# Fitting a helical binder to an AsnC family regulator

How can a small helical protein cover an exposed β-sheet while also satisfying the polar groups around it? That is the problem posed by this site on an AsnC family transcriptional regulator from the Asgard group. Its strands display aromatic and aliphatic side chains alongside charged ones, and its loops offer tyrosine rings and backbone hydrogen-bonding groups.

Target sequence: MSRPTAFVMINAEIGEEEEVLRFLNEDIKVDEAYVVYGVYDLVCKVSSDTMKNLKDMVINQIRQAKGVRSTLTMVIVSK

Starting minibinder, 83 residues: SKALEKMRKKIKRLLGKGFGKRLEKVVDGVNKGDPKALAKARKIAKEKIDLAYKNRHLLSPRSVYGHVPFLTSFVEELEKQMQ

Co-folded model of the target and the binder:
């Protein structure tokens, strides 16, 4: 059974993009994180052992992080 | 120059166009078992990756190194779900 996984697109406060990137990589330790152009400033790939833990990472850590204005989360539903 | 800056702005806009809503729809399709959703994901990724590489001289490394690896990982993850 594959690990619960999501891609999270992140809109950051102006000037906070690099600190948000550091937080994703160093504190949360997401699978991958990138700065991008467009409506969103960053995107990351996160995975966890359970759907409950995945939701906790997104809702209570990523969304609440300093400098994060808004998010869009795309959960990959594995079989 | 003015022409270069106009072209750069256009390429950045095309890279970002639909970069939330289109991908979200594709993921929803894959999650619901839409047999064409993965092909749509591959098409979007190819389009954006091609655009980034063809115009990399007009873009910062951030445009190329952010969009390309993300879209590659995105398609790979969806492919795993369909296996």
């Amino acid at each position: 059974m594959s690990r619960p996984t999501a891609f999270v697109m992140i809109n950051a406060e102006i000037g906070e993009e690099e600190e948000v990137l550091r937080f994703l990589n160093e504190d949360i330790k997401v699978d991958e994180a990138y700065v991008v152009y467009g409506v969103y400033d960053l995107v990351c790939k996160v995975s966890s052992d359970t759907m409950k833990n995945l939701k906790d990472m997104v809702i209570n850590q990523i969304r609440q992080a300093k400098g994060v204005r808004s998010t869009l989360t795309m959960v990959i539903v594995s079989k | 120059s003015k022409a270069l800056e106009k072209m750069r702005k256009k390429i950045k806009r095309l890279l970002g166009k639909g970069f939330g809503k289109r991908l979200e729809k594709v993921v929803d399709g894959v999650n619901k078992g839409d047999p064409k959703a993965l092909a749509k994901a591959r098409k979007i990724a190819k389009e954006k990756i091609d655009l980034a590489y063809k115009n990399r001289h007009l873009l910062s490394p951030r445009s190329v190194y952010g969009h390309v690896p993300f879209l590659t990982s995105f398609v790979e993850e969806l492919e795993k779900q369909m296996q």

All structures and outcomes here are computed, not measured, and real binding may differ. Each step edits the running best, initially the starting design, and its edits are discarded unless described as kept. Target residues are labelled as such; all others belong to the binder.

## The tyrosine loop and helix 2

Problem 1. Should we expect V27W/S60Y/S63T/Y65T to leave binding intact, or change it?

Solution. Expect a large change for the worse. The model can no longer place the binder reliably. Beforehand, V27 rests against target M74, S60 and S63 hydrogen-bond to the target's loop residue Y37, and Y65 grazes target Y34. Two new bulky rings may crowd these contacts, but no single edit can be blamed.

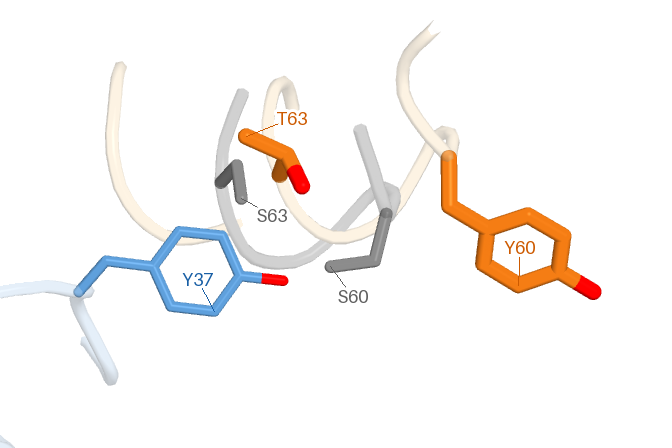
S63T and S60Y overlaid on the earlier pose beside target Y37, with old side chains gray, new ones orange and target residues blue. Only one of the repeated predictions is pictured each time, with dashes for its possible hydrogen bonds; the text counts only contacts that most of the models share.

Problem 2. Would the F19Y variant be predicted to bind better or worse than the running best?

Solution. Far worse. F19 lies against target M9 and V36, whereas tyrosine finds no lasting partner. The binder shifts, losing K12's contact and S63's hydrogen bond with target Y37, and E77's packing against target K45. The added hydroxyl probably suits this nonpolar patch poorly.

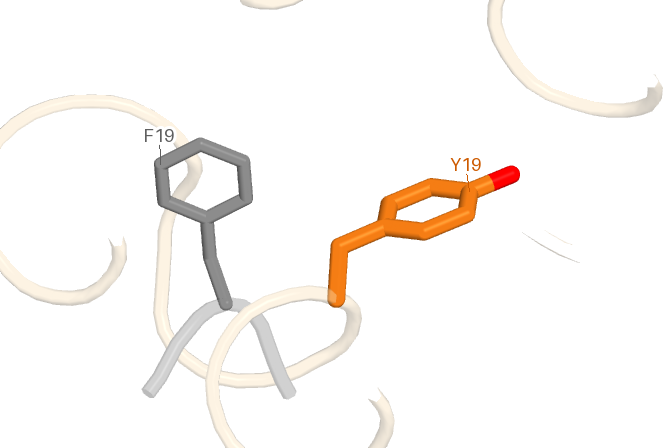
F19Y, with the old binder overlaid on the new pose and no target residue near enough to draw.

Problem 3. Describe the change in predicted affinity resulting from V26A.

Solution. Predicted affinity falls sharply, and no dependable complex emerges. V26 has no persistent target contact, so the interface does not explain this. Valine may support the binder's own fold.

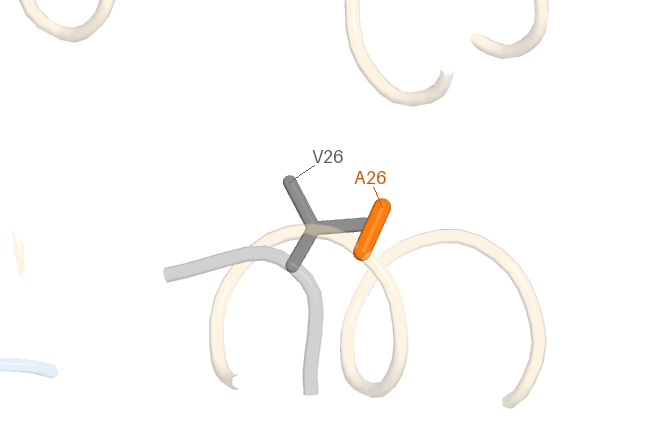
V26A overlaid on the earlier pose, with no target residue in drawing range.

## Helices 4 and 2 across the sheet

Problem 4. Is P69S predicted to strengthen or weaken binding?

Solution. It is predicted to strengthen it, and P69S is kept. Serine sits against target Y34, as proline does. Y65 now also leans on that ring and Q81 reaches target S78, while F19 leaves target V36 and S63 loses its hydrogen bond to target Y37. Serine restores the backbone NH that proline lacks, which may let helix 4 settle more comfortably.

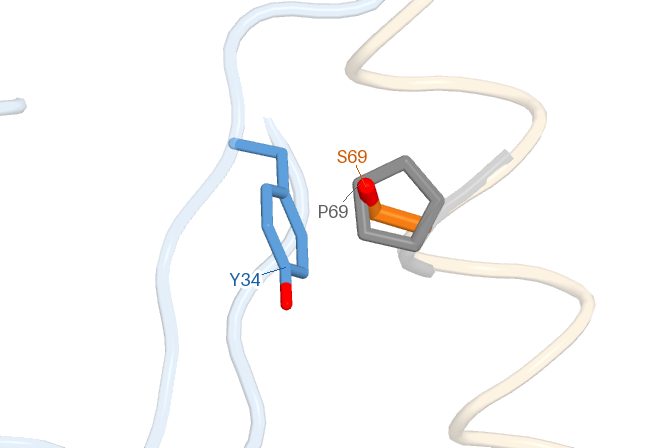
P69S beside target Y34.

Problem 5. How is predicted binding affected by Y65Q?

Solution. It isn't, really, and Y65 stays. Glutamine gives up the contact with target Y34 and Q81 leaves target S78, while H67 gains a hydrogen bond to the backbone of target V36. Either the changes offset each other or this ring contributes little.

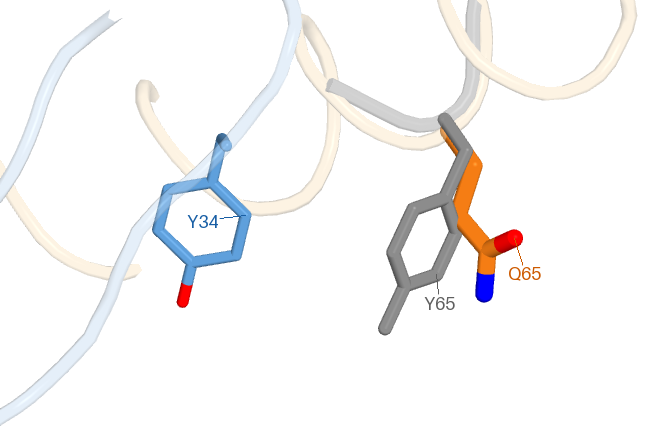
Y65Q beside target Y34.

Problem 6. Is L23E a good or bad idea for binding?

Solution. A bad one: predicted binding drops. L23 meets target M74, but glutamate does not, and neighbouring E24 loses target L72 and M74 too. A carboxylate is probably a poor match for this greasy surface.

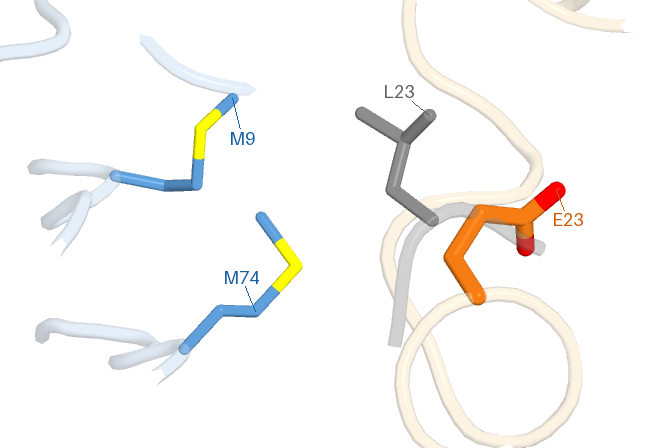
L23E with target M9 and M74.

Problem 7. Should we expect H67N to leave binding intact, or change it?

Solution. Expect a change for the better, so H67N joins P69S. Asparagine preserves histidine's contacts with target V36 and Y37, including the hydrogen bond to the latter's backbone. L59 and the backbone of S60 now engage target Y37, and S73 meets target F7. A smaller side chain making the same bond may let its neighbours approach more closely.

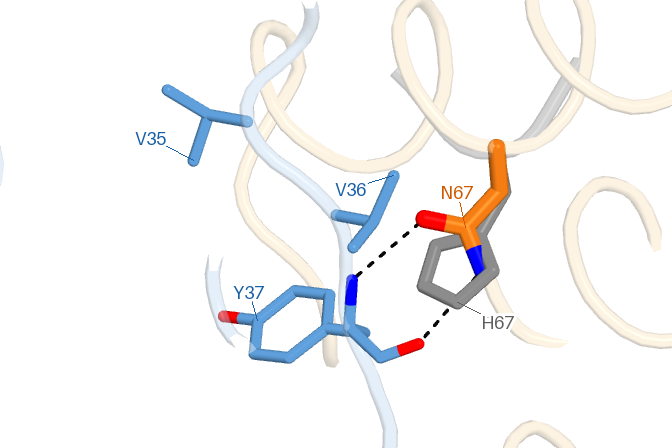
H67N with target V35, V36 and Y37.

## Helix 2 along the target's C-terminal strand

Problem 8. Would the G20A variant be predicted to bind better or worse than the running best?

Solution. Far worse, with no trustworthy placement of the binder. G20 only brushes target L72. An added methyl might disturb the fit in this particular sequence, but so faint a contact does not explain the result.

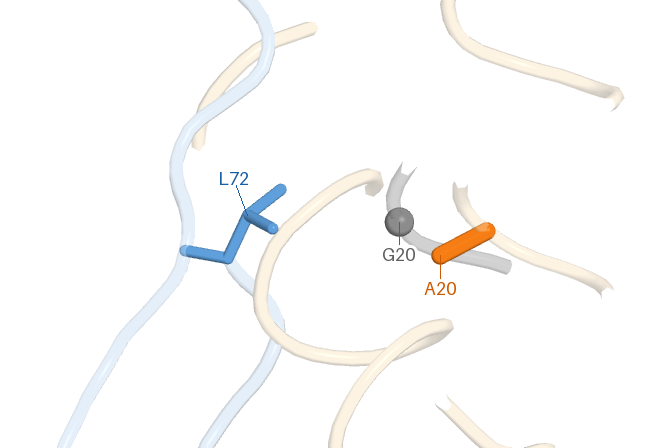
G20A overlaid on the earlier pose beside target L72.

Problem 9. What happens to predicted affinity with N31L?

Solution. It falls steeply, and the docking becomes uncertain. N31 hydrogen-bonds to the backbone of target V75 and V77. Leucine is similar in size but its side chain cannot make those bonds, which suggests that they anchor helix 2.

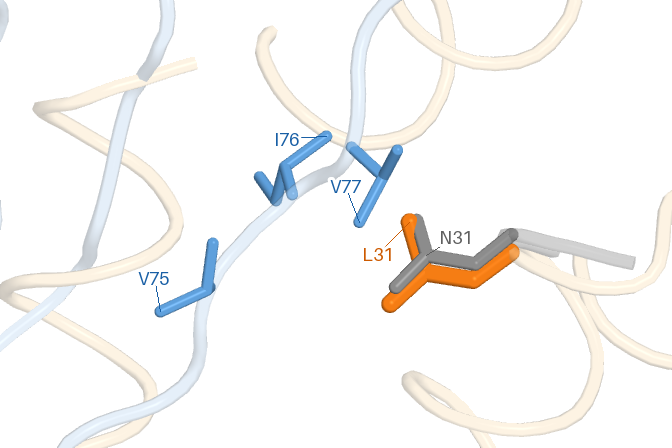
N31L overlaid on the earlier pose with target V75, I76 and V77.

## The sheet face and its surroundings

Problem 10. Is F19M/R62F/N67Y/E77W predicted to strengthen or weaken binding?

Solution. It is predicted to weaken it greatly, leaving no reliable arrangement. In the running best, F19 touches target M9, N67 bonds to the backbone of target Y37, and R62 and E77 form salt bridges with target E18 and K45, respectively. Replacing three polar partners with aromatics is plausibly costly, though the individual effects are unresolved.

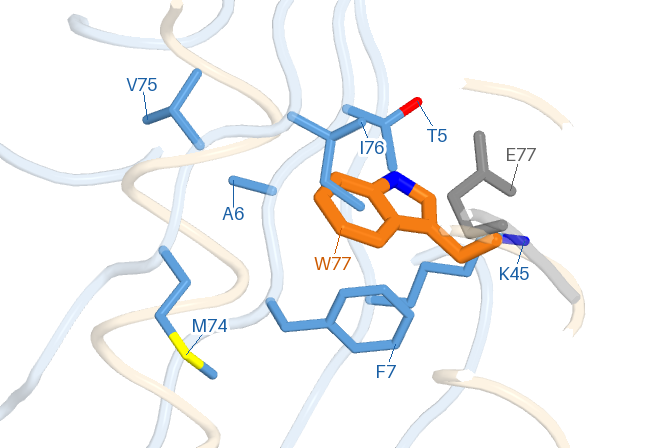
E77W overlaid on the earlier pose with target T5, A6, F7, K45, M74, V75 and I76.

Problem 11. How is predicted binding affected by A3E?

Solution. Hardly at all, so A3 stays. Neither residue holds a target contact, and this part of helix 1 appears to tolerate a charge.

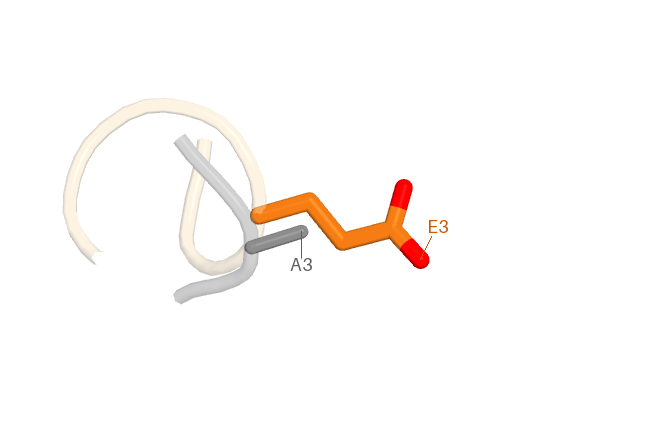
A3E, with no target residue near enough to draw.

Problem 12. Is E24F/S63Y/N67L/F74K a good or bad idea for binding?

Solution. A very bad one by prediction, and the model cannot settle on a complex. Beforehand, E24 contacts target L72 and M74, S63 and N67 engage target Y37, and F74 lies against target F7 and M74. Losing N67's hydrogen bond or putting lysine among nonpolar groups could each hurt, as could the added rings.

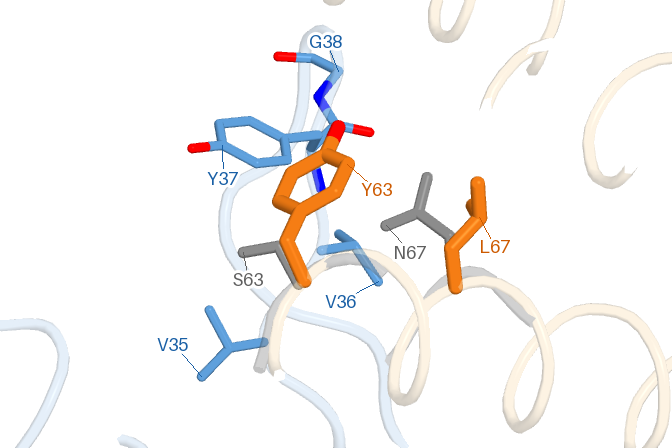
S63Y and N67L overlaid on the earlier pose with target V35, V36, Y37 and G38.

Problem 13. Should we expect E77W alone to leave binding intact, or change it?

Solution. Expect a change for the worse. Tryptophan retains contact with target T5, F7 and I76 and adds target V75, but forfeits the salt bridge to target K45. Elsewhere, V30 gains target I76, E24 loses target M74, and K80 no longer sits near the like charge of target K45. The extra nonpolar contact apparently cannot repay the losses.

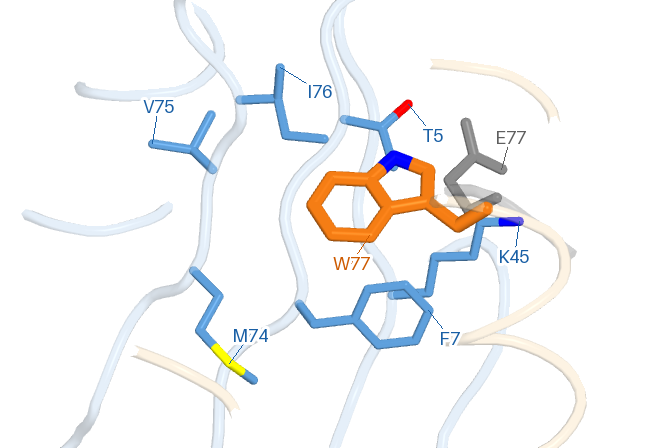
E77W with target T5, F7, K45, M74, V75 and I76.

Problem 14. Would the S73R variant be predicted to bind better or worse than the running best?

Solution. Worse. Serine touches target F7 and hydrogen-bonds to target E32. Arginine forms a salt bridge with that glutamate, but loses the ring contact and brings positive charge close to target K45. Repulsion and lost packing may outweigh the new pairing.

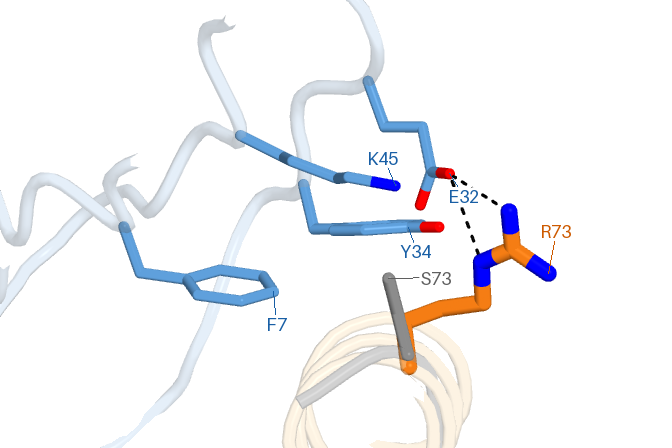
S73R with target F7, E32, Y34 and K45.

## Helix 1 and the neighbouring helices

Problem 15. Describe the change in predicted affinity resulting from I11L/G20A/K40E/A52V.

Solution. Predicted affinity rises, and all four edits are kept. L11 reaches target Y37, where I11 has no steady partner. The backbone of R8 now hydrogen-bonds to that tyrosine, and L15 makes a backbone-to-backbone bond with target V39. A20 lightly touches target M9, Y40 and L72, while positions 40 and 52 remain off the interface. In exchange, F19 and F70 lose target M9, and S60 loses its backbone bond to target Y37.

Closer engagement of helix 1 may explain the gain, but no edit earns individual credit. G20A is very harmful alone in step 8, so its effect evidently depends on its companions.

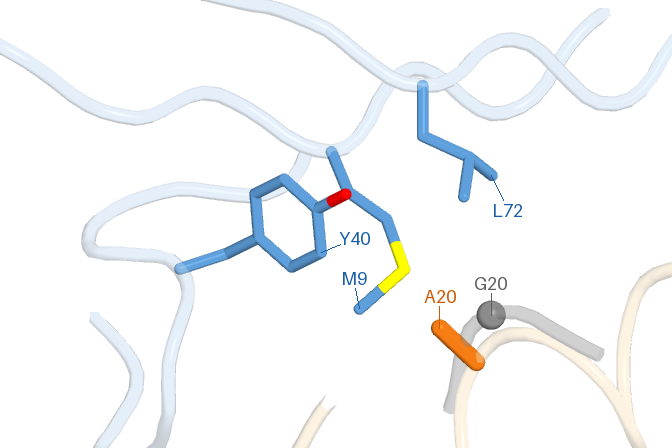
G20A with target M9, Y40 and L72.

Problem 16. Is L15W/R62K/G66W/F74Y predicted to strengthen or weaken binding?

Solution. It is predicted to weaken it severely. W15 loses leucine's contacts with target Y37 and V39, K62 loses arginine's with target E18 and V35, and Y74 only skims target F7. W66 presses against target L21, Y34 and V35, where glycine makes only glancing contact. The binder shifts, separating R8 and K12 from target Y37 and N31 from target I76. Added bulk may be pushing it out of position.

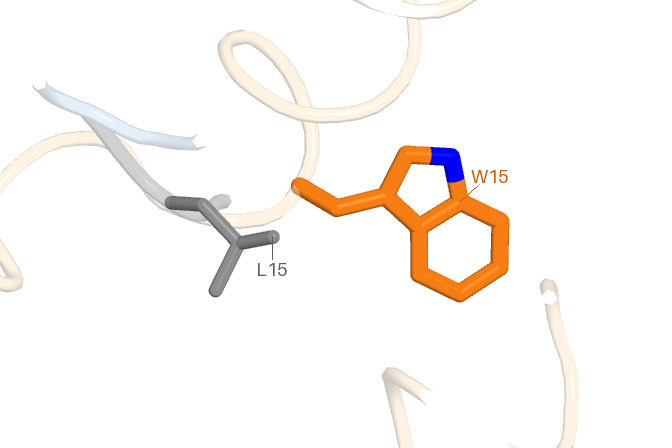
L15W, with the old binder overlaid on the new pose and no target residue in drawing range.

Problem 17. How is predicted binding affected by K12R/L23Y/S69K/S73R?

Solution. Negatively. R12 keeps target Y37 and G38 and adds a hydrogen bond to the tyrosine, Y23 keeps target M74, and K69 keeps target Y34. R73 again pairs with target E32 close to target K45. Although F19, F70 and Q81 gain contacts, L15 loses its bond to target V39, and E24 leaves target L72 and M74. Step 14 makes S73R a plausible contributor.

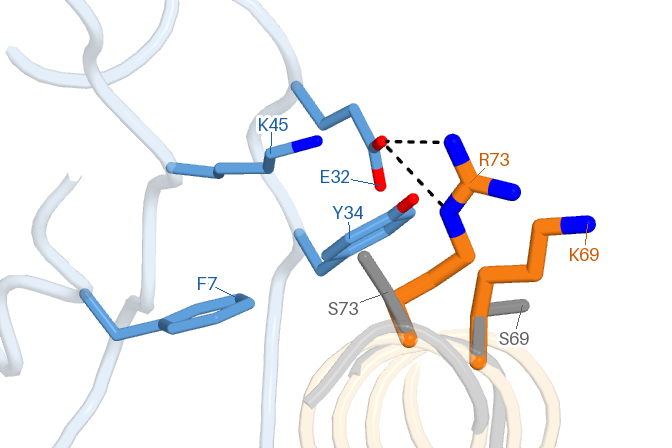
S73R and S69K with target F7, E32, Y34 and K45.

Problem 18. Is L23Y alone a good or bad idea for binding?

Solution. A bad one: modelled binding drops. Tyrosine meets target M74 as leucine does, but E24 loses that methionine and L15 loses its backbone bond to target V39. The larger ring may hold its own contact at the expense of others.

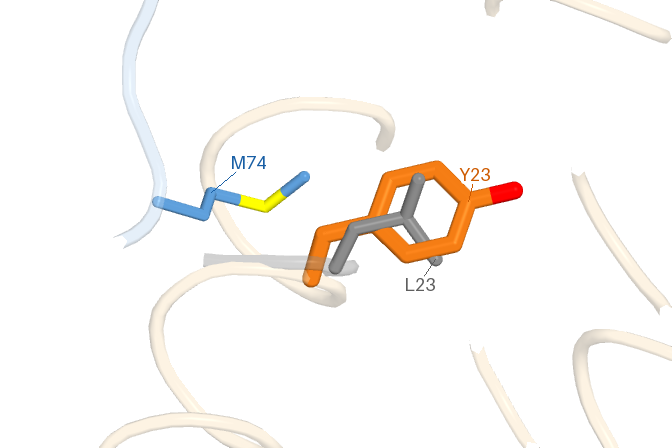
L23Y beside target M74.

## The whole interface

The best design overall comes from step 15 and carries I11L/G20A/K40E/A52V/H67N/P69S. It is predicted to bind far better than the start, with a confidently modelled interface.

Final sequence: SKALEKMRKKLKRLLGKGFAKRLEKVVDGVNKGDPKALAEARKIAKEKIDLVYKNRHLLSPRSVYGNVSFLTSFVEELEKQMQ

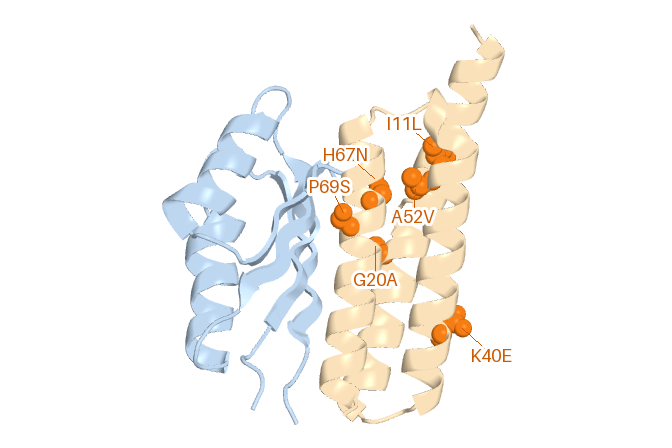
The final complex, with the target pale blue, the binder pale orange and side chains that differ from the start as orange spheres.

Over the sheet, the predictions favor well-fitted nonpolar side chains: L23 and V27 against target M74, F70 and F74 around target F7, and L78 against target I76. They also favor surrounding target Y37 with L11, K12, L15, L59 and S63, supported by backbone hydrogen bonds from helix 1 to that loop.

Around this centre, they favor precise polar partners. Asparagines at 31 and 67 bond to the target's backbone, R62 and E77 pair with target E18 and K45, and small serines at 69 and 73 fit beside target Y34 and E32.

The predictions argue against tyrosine at 19, glutamate or tyrosine at 23, alanine at 26, arginine at 73, and nonpolar replacements for N31 or E77. Alanine at 20 is favored only in the company of the edits made with it. Above all, they favor preserving the polar anchors and close fit over adding large aromatic side chains.